The surface this binder covers is built from helices, neighbouring loops and a little strand, and it mixes hydrophobic side chains with polar and acidic ones. It belongs to the uncharacterized 17.5 kDa protein in the tk-vs intergenic region of Enterobacteria phage T4.

The target sequence: MIVKYIKGDIVALFAEGKNIAHGCNCFHTMGSGVAGQLTKAFPKILEADKLQTEWGDVTKLGSYSVYEKYFRTHKAYCFNLYTQFQPGPNFEYSALMNCMLELNEFGENKLIKPTIYMPRIGAGIGKGNWDIIEGILDTYSSKLEIVIVDWEPLL

The starting binder, a 117-residue nanobody: QLQLVESGGGLVQAGGSMRLSCAASGSILLFPMGWHRQAPGKQRELVAAIINGYTKYDDSVKGRFTISRDNTKNTVYLQMNSLKVEDTAVYYCARIRYPRGPLYYYWGQGTQVTVSS

The two are predicted to dock like this:
Amino acid sequence: MIVKYIKGDIVALFAEGKNIAHGCNCFHTMGSGVAGQLTKAFPKILEADKLQTEWGDVTKLGSYSVYEKYFRTHKAYCFNLYTQFQPGPNFEYSALMNCMLELNEFGENKLIKPTIYMPRIGAGIGKGNWDIIEGILDTYSSKLEIVIVDWEPLL
Amino acid sequence: QLQLVESGGGLVQAGGSMRLSCAASGSILLFPMGWHRQAPGKQRELVAAIINGYTKYDDSVKGRFTISRDNTKNTVYLQMNSLKVEDTAVYYCARIRYPRGPLYYYWGQGTQVTVSS
Repeated sequence: MIVKYIKGDIVALFAEGKNIAHGCNCFHTMGSGVAGQLTKAFPKILEADKLQTEWGDVTKLGSYSVYEKYFRTHKAYCFNLYTQFQPGPNFEYSALMNCMLELNEFGENKLIKPTIYMPRIGAGIGKGNWDIIEGILDTYSSKLEIVIVDWEPLL
Repeated sequence: QLQLVESGGGLVQAGGSMRLSCAASGSILLFPMGWHRQAPGKQRELVAAIINGYTKYDDSVKGRFTISRDNTKNTVYLQMNSLKVEDTAVYYCARIRYPRGPLYYYWGQGTQVTVSS
């Protein structure tokens, strides 16, 4: 469930060894928004999307691909959540619900609830309603700790 | 525990039509659902999928088969037209879990479709 909101930089959090998730489309495009920033810093996030999934394959909608980054003492996960089919303002609430069911299963298989940092998935370019999205994230995450990261531009 | 029950299979002549049904025991009709088939000596293959309002078809059945969903009956259908002998297989209904492999959490028992020439 959602445990707090923070101001921060999700790219820096992943670089520090935190687990992260972000929304993406089914067409191997991560050129803008949070996904663009993540893949600029960590090209293997997009590589995982391209190696684990097919371009334009609608059957991946509502699931995820994952990049596992190894640190000295542990590994951290970046979950590419397929929350929309096409790019642009096309966020789908049912796709997020299905993503969260699968992500919660990942948490169910852990001895300690994983903490996952994520932006306001679907509320930006995707044009989703955050009140509904927050409800989905909180409802389908009993085996996770979710931290919402509000990116604040540096002056 | 989710249960899936396939029905509607049988013997049909080439060029004929048949409709398969998949009744779900629970409210999973918002989840990705698919029809798979396995012919003797062959690997199980995805035939058709329905994800929200989207559909996907294997090239071998495109234009001949139609997947649909009835949310009020928790049922998924496969309408099969212009059947060919190569469509002979056991047809399975399943919840789809892509891309982490063809791992389906829930399988039905399957229904035999036999297309005679």

All structures and binding outcomes here are computed, not measured. Numbering is sequential along each chain, not an antibody scheme. Changes are always to the binder, and each variant is compared with the parent sequence, the best design so far.

What does R97Y/Y98S do in CDR3, where R97 forms a salt bridge with target E105 and Y98 lies against target T53, T59 and K60? Predicted affinity falls sharply. The binder cannot be placed reliably, perhaps because it loses a charge pair and a broad ring contact together.

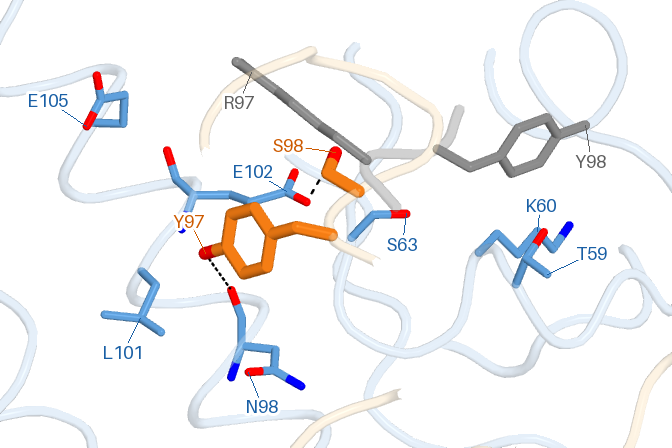
R97Y/Y98S near target T59, K60 and E105, with old side chains gray, new ones orange and target residues blue. The close-ups each come from a single predicted structure, whose polar contacts are dashed; the text counts only contacts that most of the models share.

How does L30I/P32V/G53R/R100G fare, when L30 rests on target M97, P32 and G53 contribute little contact, and R100 engages target Y64 and E102? It is predicted to strengthen binding and becomes the parent sequence. I30 covers target S94, M97 and N98, V32 meets target T59, and G100 hydrogen-bonds to target Y64, backbone to backbone. R53 pairs with target E92, while binder R95 takes over E102. Both packing and charge pairing may contribute.

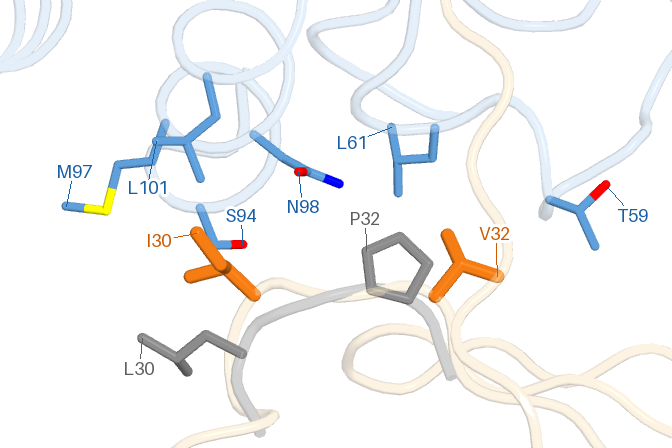
L30I and P32V beside target T59, S94, M97 and N98.

V32 touches target T59, I51 target V58 and L61, N52 target E92 and S94, and Y98 target Q52, T53, S63 and Y64. What follows from V32A/I51A/N52V/Y98R? The variant is predicted to be severely damaging, with no dependable binding geometry. Shrinking two hydrophobic side chains may leave gaps, though no change is isolated.

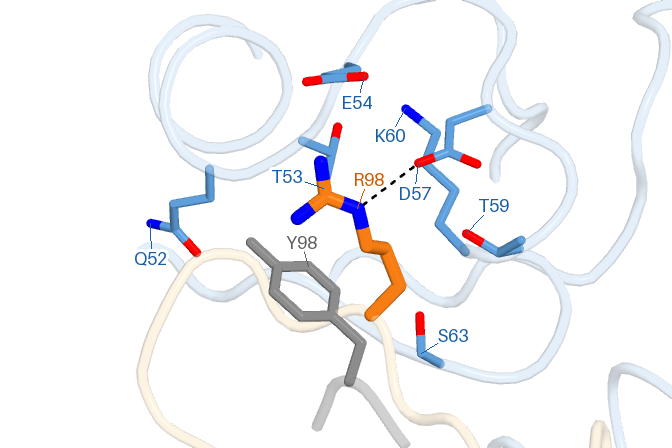
Y98R among target Q52, T53, D57 and S63.

What about N52Y/R97Y/G100Q, given that N52 hydrogen-bonds to target E92 and S94, R97 pairs with target E102 and E105, and G100 bonds to the backbone of target Y64? It underperforms badly in silico, leaving the binder's position uncertain. Both variants containing R97Y fare poorly, which suggests that those glutamates favor a positive partner.

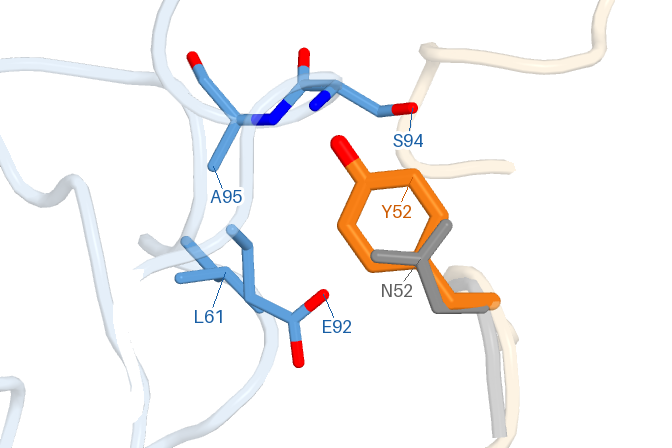
N52Y beside target L61, E92 and S94.

Y54 lies on target V58, L61 and F85 and hydrogen-bonds to E92, while V32 contacts target T59. How does the interface respond to V32Q/Y54F? Predicted affinity falls steeply, and no convincing complex emerges. Phenylalanine lacks the hydroxyl, and glutamine puts a longer, polar group where valine fits; either could be responsible.

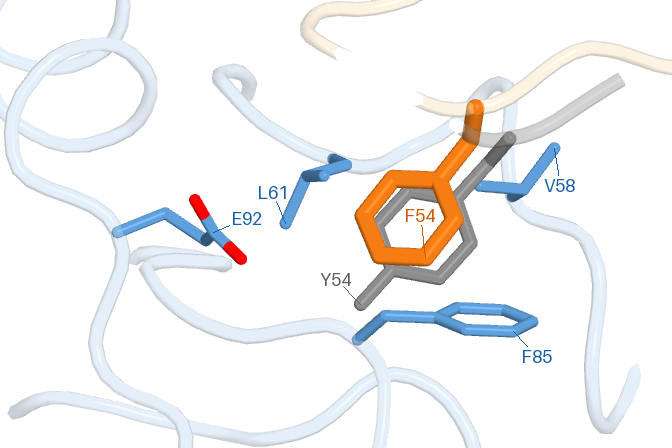
Y54F with target V58, L61, F85 and E92.

What happens when F31T/R95T/Y98H replaces the ring on target N98, a salt bridge to target E102 and the tyrosine beside target Q52 and T53? The combination is predicted to be strongly deleterious. Without a trustworthy placement, lost charge and reduced aromatic surface are only possible explanations.

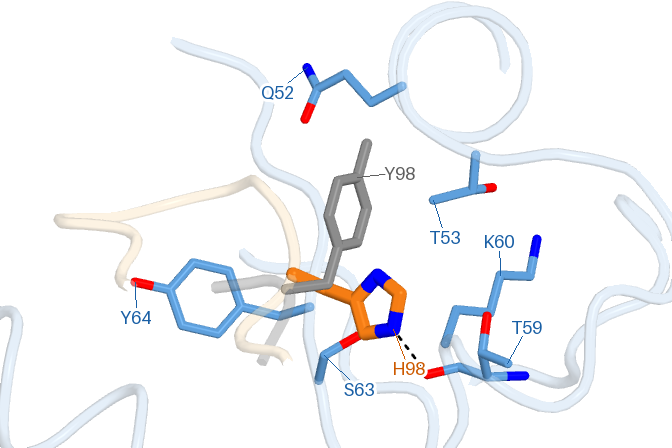
Y98H near target Q52, T53, S63 and Y64.

R53 and R95 pair with target E92 and E102 respectively, Y54 covers the hydrophobic patch around target V58, and Y98 sits by target T53. What does R53K/Y54W/R95K/Y98L bring? It is predicted to weaken binding. W54 still covers the patch and L98 finds target T53, K60, S63 and Y82, but neither lysine keeps its salt bridge, and the hydrogen bond from position 54 disappears. Arginine's reach may matter as well as its charge.

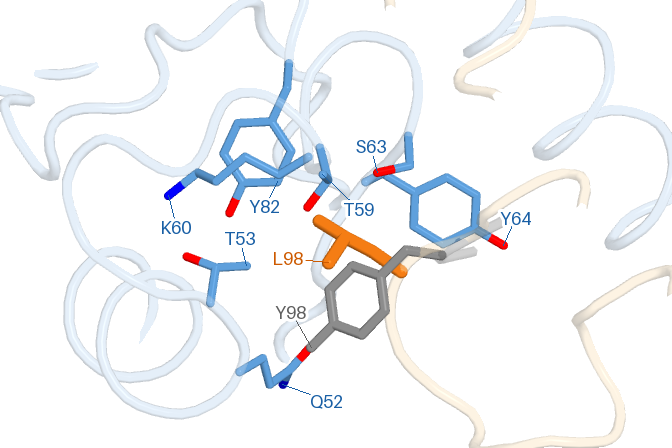
Y98L among target T53, K60, S63 and Y82.

And I51V/N52V/Y98R, which alters the packing on target V58 and L61, the hydrogen bonds to target E92 and S94, and the ring against target Q52 and T53? Predicted affinity rises greatly, and this becomes the parent sequence. V51 keeps both contacts, V52 only grazes the target, and R98 forms a salt bridge with target D57, a plausible source of the gain. The earlier variant containing N52V/Y98R therefore seems to suffer from one or both of its alanines.

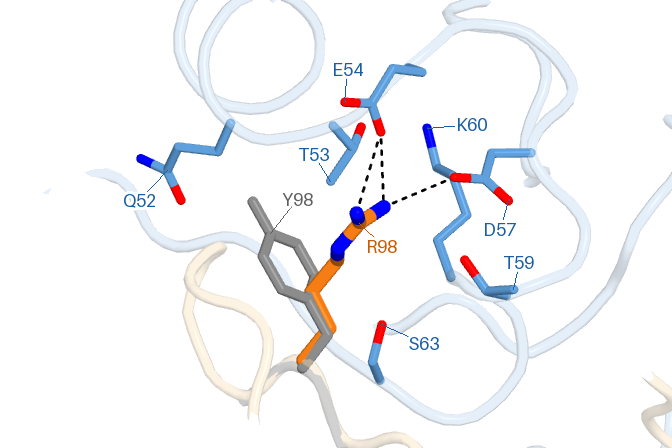
Y98R with target T53, D57, T59 and K60.

I30 spans target S94, M97, N98 and L101, F31 brushes target N98 and L101, and P99 leans on target Y64 and E102. Where does I30S/F31L/P99V lead? This variant underperforms in silico. S30 reaches only target S94, L31 and V99 make marginal contact, and G100 loses its backbone bond. Reduced hydrophobic coverage is a likely cost.

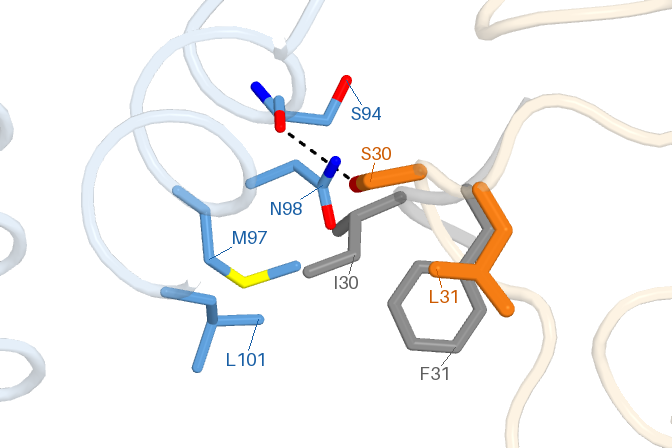
I30S and F31L beside target S94, M97, N98 and L101.

What comes of V52E/G101N, when V52 skims target L61, E92 and S94, and G101 scarcely meets target Q52 and Y64? The pair is predicted to be slightly beneficial and is carried forward. E52 hydrogen-bonds to target S94 and lies against E92 despite their like charges, while N101 has no lasting contact. Binder R98 moves from target D57 to E102 and E105, and binder I96 meets target T59. These gains may just outweigh the repulsion.

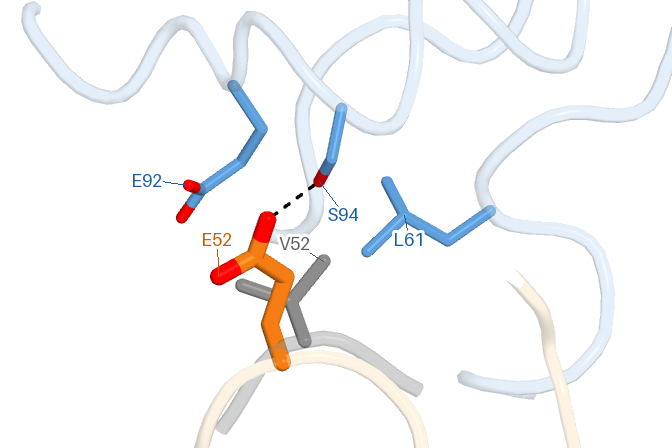
V52E next to target L61, E92 and S94.

Now I30 sits on target S94 and M97, F31 grazes target N98, E52 bonds to target S94, and P99 rests on target T59 and K60. What is the effect of I30L/F31S/E52N/P99R? It is predicted to weaken binding greatly. N52 bonds to target E92 and S94, and R99 pairs with target E102, but binder R97 and R98 each lose a salt bridge. A third consecutive arginine may compete with its neighbours.

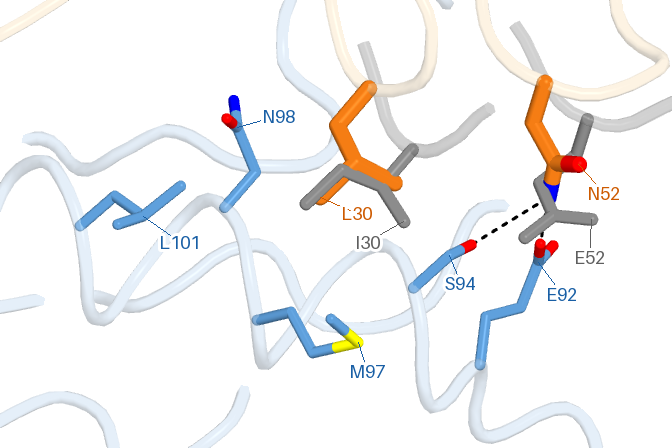
I30L and E52N near target E92, S94, M97 and N98.

How about F31L/R53H/Y54M, which changes a light contact with target N98, the salt bridge to target E92 and the ring over target V58, L61 and F85? A large fall in predicted affinity follows. H53 has no stable partner, M54 misses target L61, and I30 loses its backbone bond to target N98. Shorter and mostly uncharged, histidine is probably a poor substitute for arginine here.

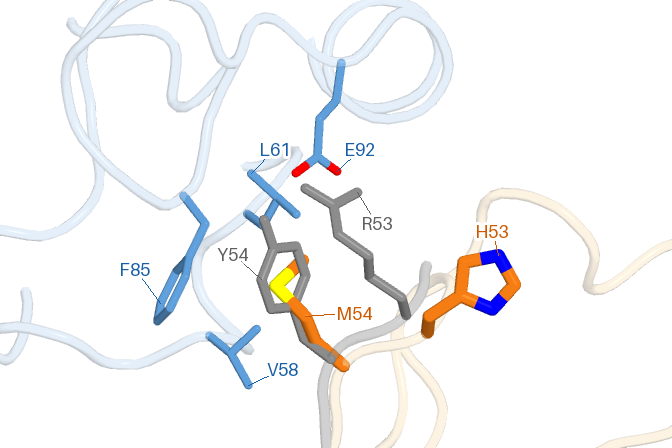
R53H and Y54M with target V58, L61, F85 and E92.

With V51 against target V58 and L61, and N101 making no steady contact, what does V51A/N101G do? It is predicted to be about neutral, so the parent sequence stays. A51 hardly reaches those residues and R98 loses its salt bridges, but new packing, including V32 against target L61, may compensate.

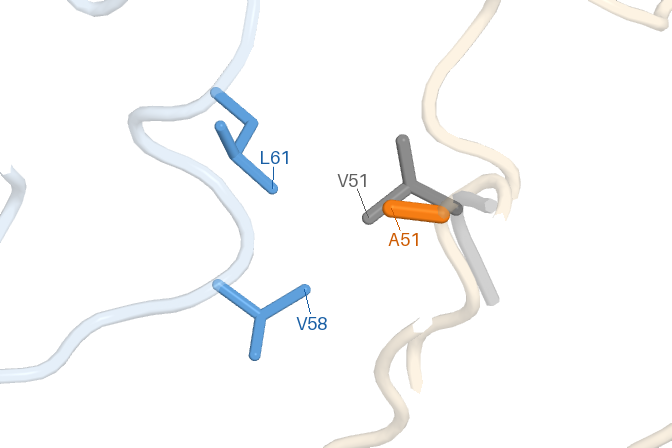
V51A beside target V58 and L61.

L29 has no regular partner, V32 touches target T59, E52 bonds to target S94, and R53 pairs with target E92. How does L29F/V32A/E52V/R53P compare? It underperforms heavily in silico. F29 and V52 make no sustained contact, and A32 and P53 only faint ones. Since an earlier parent sequence accommodates V52, the lost salt bridge and thinner packing at position 32 are likelier causes.

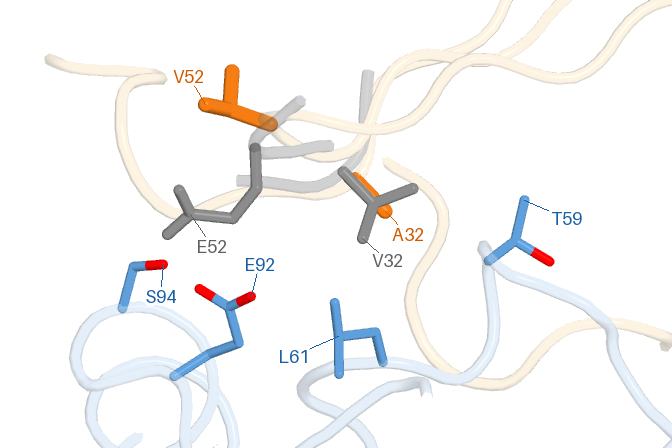
V32A and E52V near target T59, L61, E92 and S94.

What if V32G/Y54I/K56T/R98F replaces the valine on target T59, the ring on the hydrophobic patch, the lysine paired with target D57 and an arginine paired with target E102 and E105? This is predicted to be highly damaging, and the binder finds no reliable position. Removing packing and charge pairs together probably leaves too little to hold it.

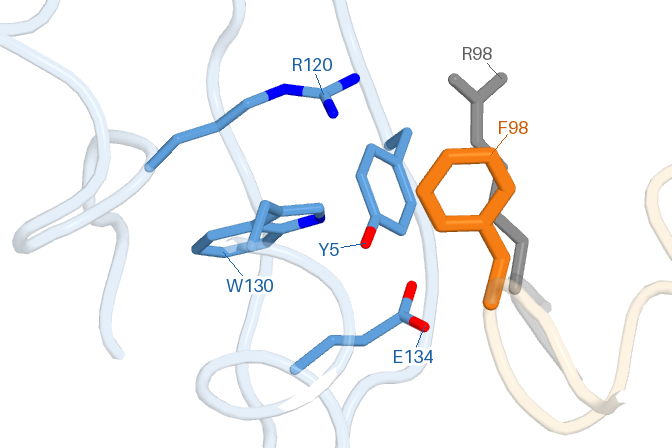
R98F, with the parent binder laid onto the variant's pose, near target Y5, R120, W130 and E134.

The best design overall comes from the V52E/G101N variant and far outperforms the start in silico, with a confidently modelled interface. In all, it carries L30I/P32V/I51V/N52E/G53R/Y98R/R100G/G101N.

Its sequence: QLQLVESGGGLVQAGGSMRLSCAASGSILIFVMGWHRQAPGKQRELVAAIVERYTKYDDSVKGRFTISRDNTKNTVYLQMNSLKVEDTAVYYCARIRRPGNPLYYYWGQGTQVTVSS

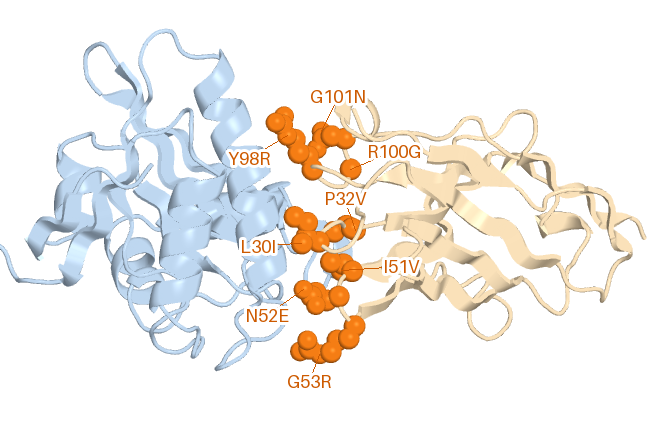
The final complex, with the target pale blue, the binder pale orange and side chains that differ from the start as orange spheres.

What, then, does this target want? Because the changes come in groups, each preference is an inference. The predictions favor positive side chains facing its acids: R53 at target E92, K56 at target D57, and R97 and R98 at target E102 and E105. They also favor branched hydrophobic residues, with I30 on target S94 and M97 and V32 and I96 on target T59, together with tyrosine at 54 over target V58, L61 and F85. Position 51 can be small when V32 is present, and position 52 accepts valine or a glutamate that bonds to target S94. The predictions argue against trading the charged anchors for neutral residues, shrinking positions 30 or 32, replacing Y54, or crowding another arginine into position 99.